Designing a minibinder against a DUF2489 protein

Target, a DUF2489 domain-containing protein from Granulicella pectinivorans: MKEQRIQAMVQEITAASIAGQLGSVETCFILWPLILQTTRPIAPEDKALVGTVINETSHLPVGRLKDDWHPDFVGPKLAELYRYEIQIREDVKHLCERLQQQFATDMEKA

Starting binder, 87 residues: MKLSKEDVKYVLELANELDYDEVVEEIMKRKNISKEEAKEILEALIDSGAIQSFRGRLVGLYGLNIEEAIQQVINYLKKHKPYLLEN

Modelled complex:
């Protein structure tokens, strides 16, 4: 993926997350492939936060994968996901603000 | 409009490089189908969880290697949209 597209997507995703239009856990899952592909240096603590959120929720029915879960188990796992969402919401908001500033700087034009 | 395993692989590889409309166009050319049919295919792969999207834009594969992504799509289509799979 071209860096100009990654920049535009990161800015749009982080803005949506800050505005409350995108959940904090889902924000991290969407940002992860962009963080892995960008040529920008990502602060180690920012990459670690996104990675931690994904690791702590990889056993939960995030996004489309919840449809493969047995109905008897999905409800309690969604409740667990919601509780985790609340715990990390402010940290992810601050992450999004940092990424907005980091991706607002123009890279060398191609 | 029937998808082979190789068709699925092709679309997944495009999703890492191209945006939504570009992938739709490539599917149309590969399968010689309408835009609406190509969108149905791409949306089905997104619904499978193998392709991550945001507001109609493709972000990439959802943490899966290509072989796991192919199998996830095939499993999803067998269960939910078997009419899209080649026999």

The target site is mostly helical. It mixes nonpolar residues, including Met9, Ile13, Ile30 and Pro33, with charged ones such as Arg5, Glu12 and Arg64. All structures and outcomes here are computed by a model, with nothing measured in an experiment. Each step makes swaps in the binder and is compared with the running best, initially the starting design, which the model cannot confidently place on the target.

1. What do M1P and L61G, in loops, and L45A, in helix 3, do for a binder with no dependable contacts yet? The result is a predicted loss. Placement stays uncertain, so contacts offer no explanation.

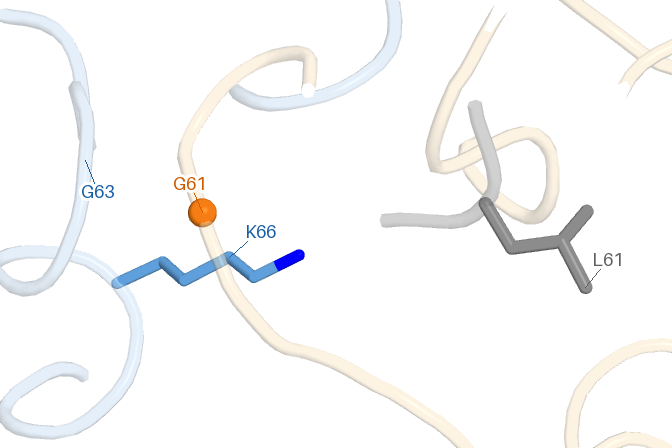
L61G near target Gly63 and Lys66, with the old binder overlaid on the new pose (old side chains gray, new ones orange, target residues blue). Each close-up shows one of several predicted models, with close polar atoms joined by dashes; the text follows the consensus of the predictions, so the two can differ.

2. How does the starting design take D47Q in helix 3, R55V in a loop and R57N in strand 2? Predicted affinity decreases. Each swap removes a charge, but without a reliable pose none can be blamed.

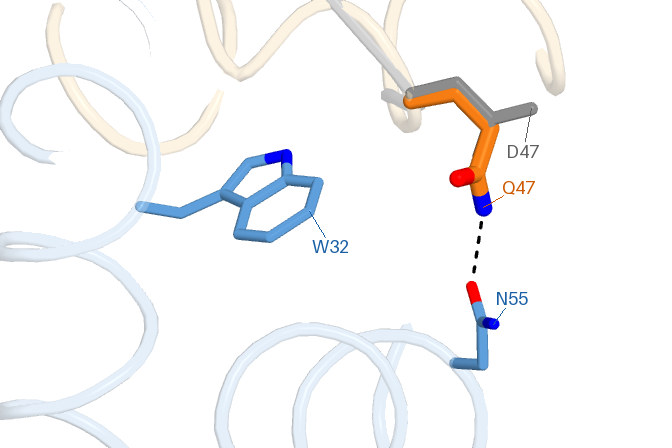
D47Q near target Trp32 and Asn55, with the old binder overlaid on the new pose.

3. What about S48N in helix 3, R55Q in the loop and a larger, aromatic side chain in strand 2, L58F? The modelled interaction gets weaker, and the binder's position remains unresolved.

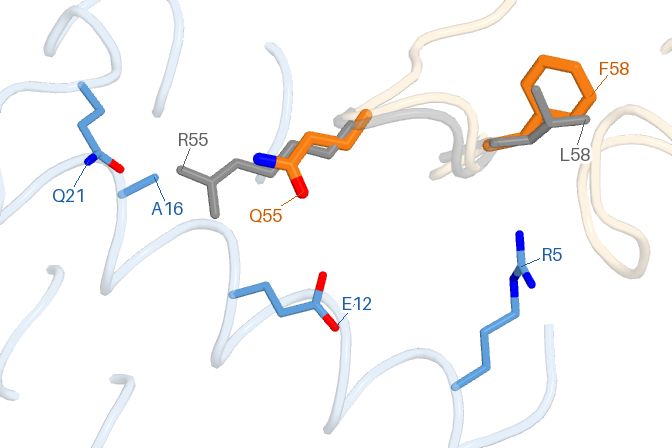
L58F and R55Q with target Arg5, Glu12, Ala16 and Gln21.

4. What follows from the loop swaps D19S and R55H, together with F54H in strand 1? The binder is less likely to bind, by the model. Again there are no trustworthy contacts to interpret.

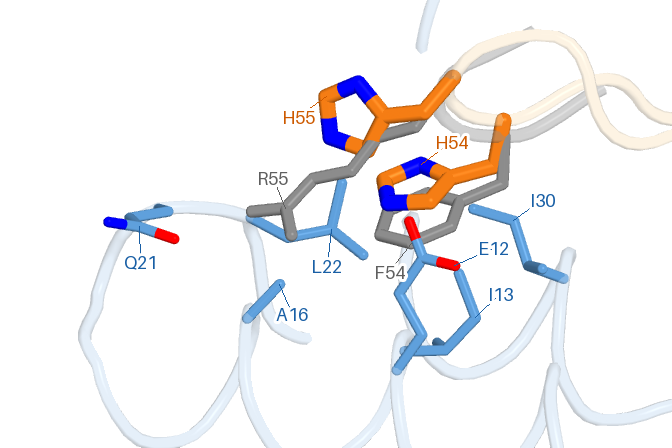
F54H and R55H with target Glu12, Ile13, Ala16, Gln21, Leu22 and Ile30.

5. Does it matter if R57S and V59K move a positive charge along strand 2? The pair is predicted to destabilize the complex. With no settled pose the cause is unclear, and the starting design remains the running best.

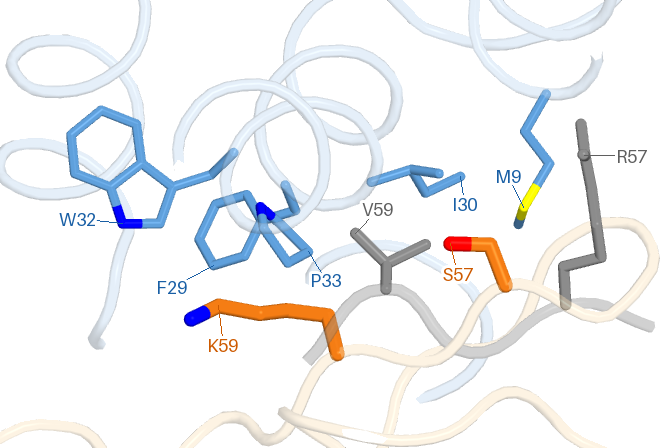
V59K and R57S near target Met9, Phe29, Ile30, Trp32 and Pro33, with the old binder overlaid on the new pose.

6. What happens when L58T in strand 2 and L61T in the following loop replace two leucines with threonines? There is a large predicted gain, and this becomes the running best. The binder now docks convincingly: Thr58 forms a backbone hydrogen bond with target Arg5, and Thr61 grazes target Pro33. Smaller, more polar side chains may let this segment settle against the target, though the swaps' shares cannot be separated.

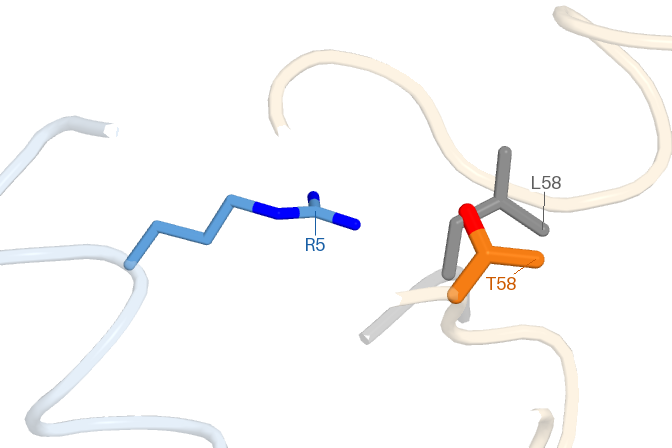
L58T with target Arg5.

7. Binder Glu17, in helix 1, brushes target Arg5, while Glu43, in helix 3, forms a salt bridge with target Arg64. What do E17H and E43D do? Predicted affinity decreases sharply. His17 only grazes target Gln37, and Asp43 has no lasting partner, perhaps because it is too short to reach Arg64. Binder Leu18 also loses its backbone hydrogen bond to Arg5.

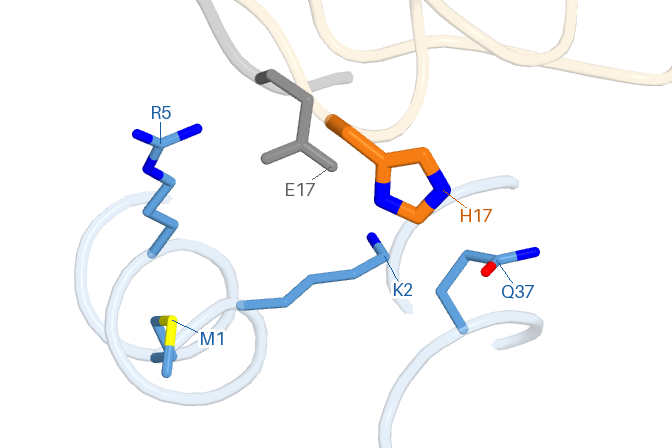
E17H with target Met1, Lys2, Arg5 and Gln37.

8. Binder Asn16 rests against target Met1, Arg55 hydrogen-bonds to target Gln21, and Val59 nestles among target Met1, Met9, Pro33 and Leu34. How do N16K, R55A and V59A fare? The modelled interaction gets much weaker, and the model can no longer place the binder. The alanines probably give up both a polar link and nonpolar packing, while Lys16 may add unwelcome positive charge near target Arg5.

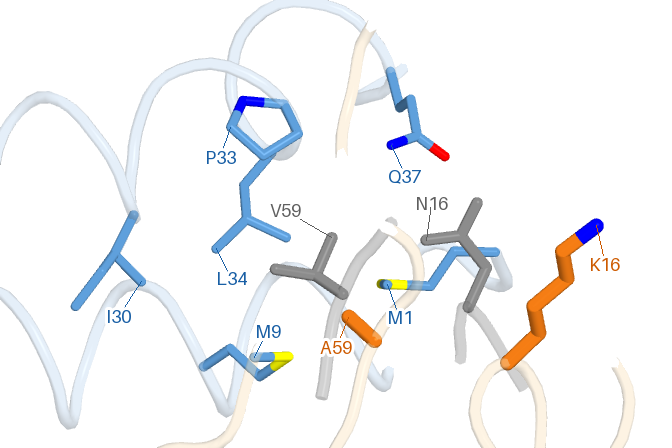
V59A and N16K with target Met1, Met9, Ile30, Pro33, Leu34 and Gln37.

9. In strand 1, Gln52 lies against target Phe29 and Ile30, and Phe54 against target Glu12, Ile13, Ala16, Leu22 and Ile30. What comes of Q52F with F54L? They bring a large predicted loss. The pose shifts: Phe52 meets Met9 and Ile30, while Leu54 lets go of Ala16 and Ile30. Hydrogen bonds form to target Glu12 and Glu26, but the bridge to Arg64 breaks. Leucine may fill this hollow less well than a ring.

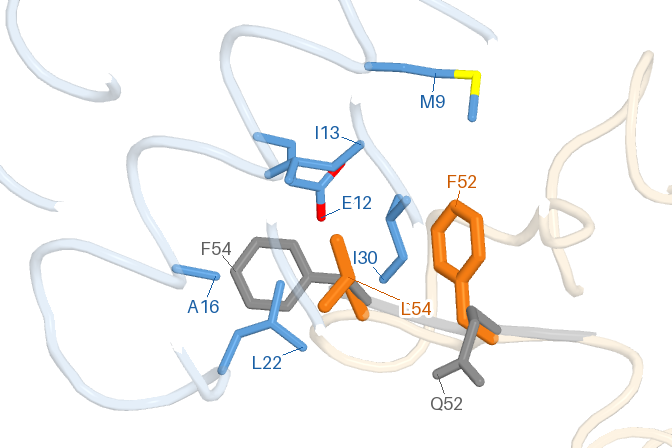
F54L and Q52F near target Met9, Glu12, Ile13, Ala16, Leu22 and Ile30, with the old binder overlaid on the new pose.

10. What if F54L, at that same hollow, comes instead with N16E, at the contact with target Met1? The design is far less likely to bind, by the model, and its placement becomes uncertain. Suspicion of Leu54 grows, although Glu16 may contribute.

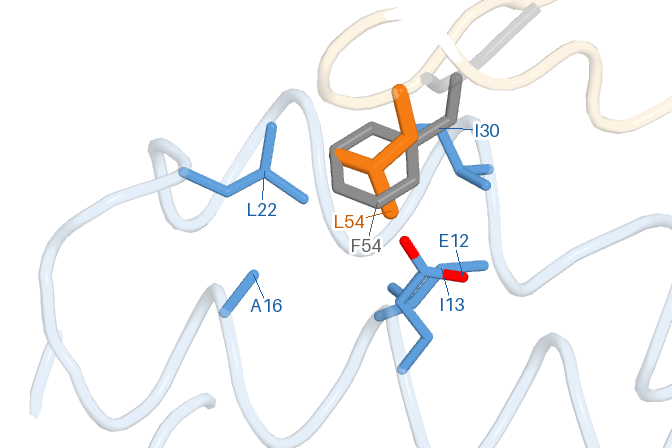
F54L with target Glu12, Ile13, Ala16, Leu22 and Ile30.

11. And if F54L accompanies Q52W, beside target Phe29 and Ile30, and E17D, at the light contact with target Arg5? This is predicted to destabilize the complex greatly. Trp52 reaches target Met9, Ile13 and Ile30, Leu54 loses Leu22 and Ile30, and Asp17 skims Met1 and Arg5. As in step 9, the pose moves and the Arg64 bridge goes, suggesting that a ring at 52 cannot replace one at 54.

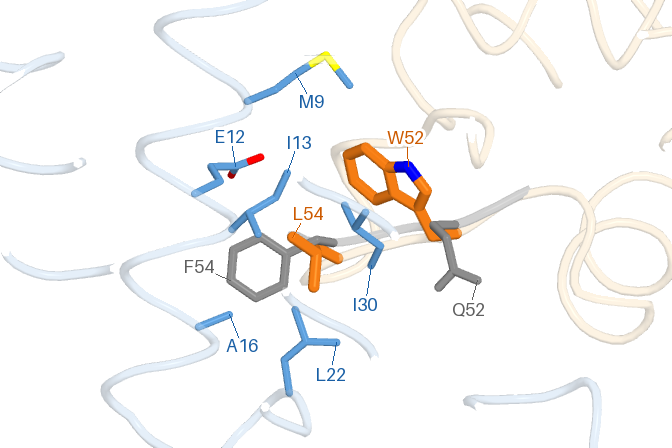
F54L and Q52W near target Met9, Glu12, Ile13, Ala16, Leu22 and Ile30, with the old binder overlaid on the new pose.

12. Binder Glu43 and Ile46 both engage target Arg64, and Gly60, in strand 2, lightly touches target Pro33 and Gln37. What is the effect of E43L, I46Y and G60P? Predicted affinity falls steeply. Leu43 cannot make the salt bridge, Tyr46 only skims Arg64, and Pro60 just brushes Pro33. Despite new hydrogen bonds elsewhere, binder Val59 loses target Met1 and Leu34, possibly because rigid proline distorts the strand.

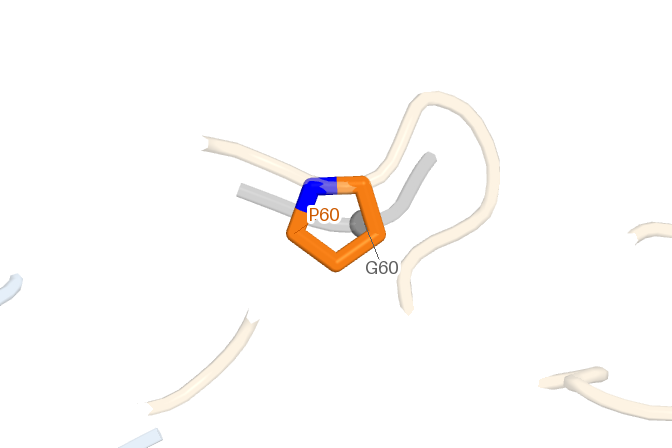
The binder around G60P, with no target residue near enough to draw.

13. Binder Glu17 brushes target Arg5, and Asp19, in the adjoining loop, forms a salt bridge with it. What do E17A and D19E yield? The predicted loss is large, with no dependable pose remaining. Removing one acid and lengthening the other may spoil the pairing with Arg5.

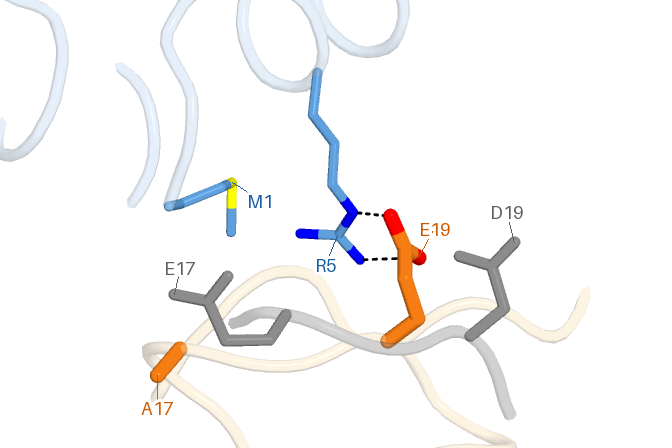
D19E and E17A with target Met1 and Arg5.

14. Binder Asn16, Arg55 and Thr61 meet target Met1, Gln21 and, faintly, Pro33. How does the design respond to N16Y, R55Y and T61Y? The modelled interaction weakens greatly, and docking becomes unreliable. The bulky rings may crowd the interface, but none is tested alone.

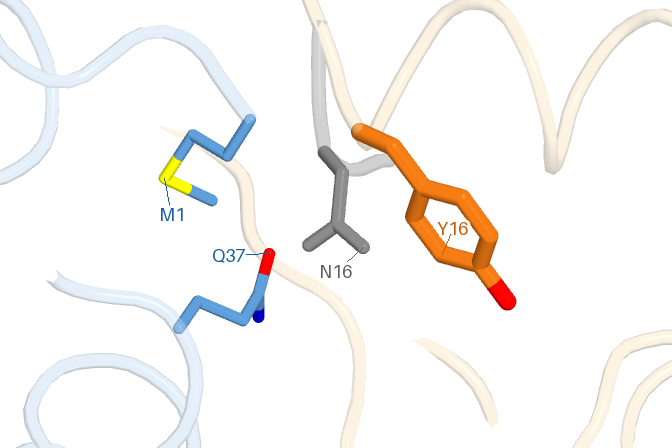
N16Y with target Met1 and Gln37.

15. Binder Gly60 grazes target Pro33 and Gln37, while loop residues Tyr62 and Leu64 make no lasting contact. What do G60S, Y62A and L64E bring? They are predicted to stabilize the complex, and this becomes the running best. Ser60 forms a backbone hydrogen bond with Gln37, Glu64 lies against target Leu36, and Ala62 stays clear. The new contacts plausibly secure the strand's end and the loop beyond it.

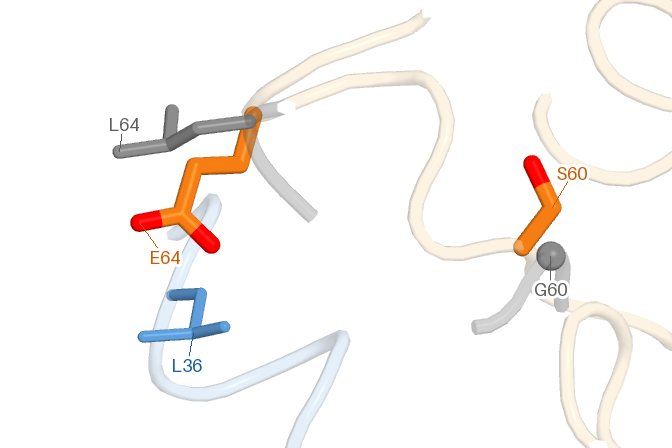
G60S and L64E with target Leu36.

16. Binder Lys5, in helix 1, and Glu68 and Lys79, in helix 4, have no regular target partners. What do K5R, E68A and K79R change? Predicted affinity stays about the same, and the running best is kept. The replacements also stay off the interface, which likely explains their small effect.

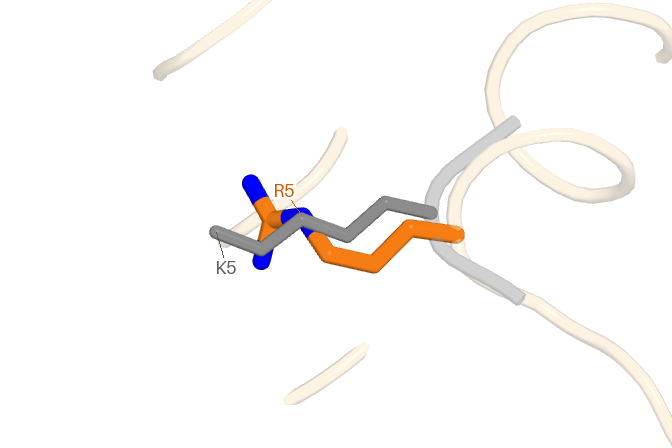
The binder around K5R, with no target residue near enough to draw.

17. Binder Asn16 leans on target Met1, and Thr58 has its backbone hydrogen bond with target Arg5. What happens with N16E and T58L? The design is less likely to bind, by the model. Glu16 only brushes target Met1, Arg5 and Gln37, and binder Glu64 leaves target Leu36, though Thr61 sits closer to Pro33. Leu58 keeps the backbone bond, so that bond does not require threonine. Looser packing may explain the loss.

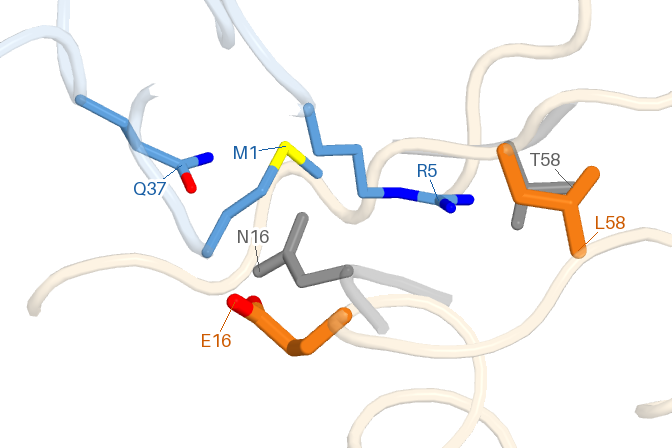
N16E and T58L with target Met1, Arg5 and Gln37.

18. Binder Glu43 pairs with target Arg64, Phe54 fills the hollow by target Ile13, and Arg55 bonds to target Gln21. What results from E43M, F54M and R55M? Predicted affinity decreases. Met43 lies against Arg64 without a salt bridge. Met54 moves to target Leu22, Glu26 and Ile30, while Met55 takes over Glu12, Ile13 and Ala16. Flexible methionines seem to preserve packing without making up for the lost ring and polar bonds.

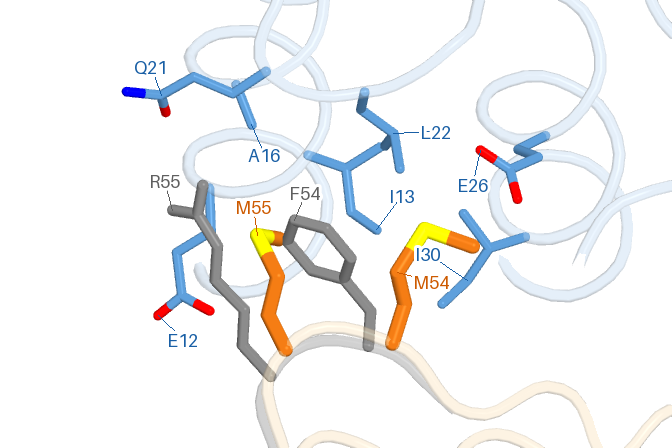
F54M and R55M with target Glu12, Ile13, Ala16, Gln21, Leu22, Glu26 and Ile30.

The overall best comes from step 15 and carries L58T, G60S, L61T, Y62A and L64E. It is a large predicted gain over the start, with a confidently modelled interface.

Final binder: MKLSKEDVKYVLELANELDYDEVVEEIMKRKNISKEEAKEILEALIDSGAIQSFRGRTVSTAGENIEEAIQQVINYLKKHKPYLLEN

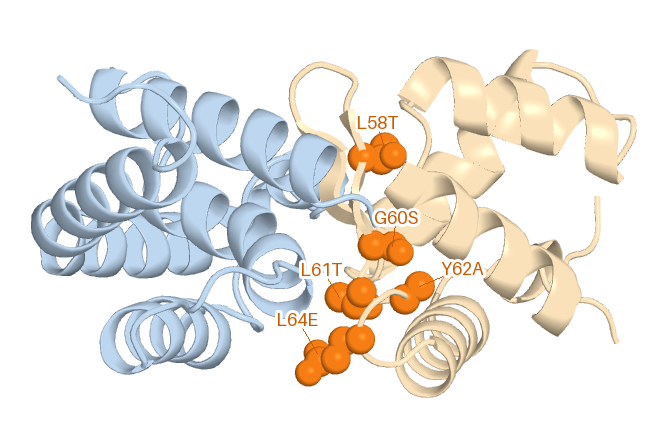
The whole final complex, with the target pale blue, the binder pale orange and side chains that differ from the start as orange spheres.

What does this target want from a binder? Because every step combines swaps, single-position preferences are inferences. The predictions favor a nonpolar center, with binder Phe54 against target Ile13, Ala16, Leu22 and Ile30, and Val59 against target Met1, Met9, Pro33 and Leu34. Around it they favor complementary charges: binder Asp19 with target Arg5, Glu43 with Arg64, and Arg57 with Glu12. Binder Arg55 adds a hydrogen bond to target Gln21, while Asn16, Gln52 and Glu64 supply further packing. Small polar side chains suit binder positions 58, 60 and 61, and backbone hydrogen bonds link 18 and 58 to target Arg5 and 60 to Gln37.

The predictions disfavor designs that replace the ring at 54, shrink Val59, or change the length or charge of the acids at 19 and 43. Aromatic bulk at 52 or 61 and proline at 60 also appear only in designs predicted to bind much more weakly.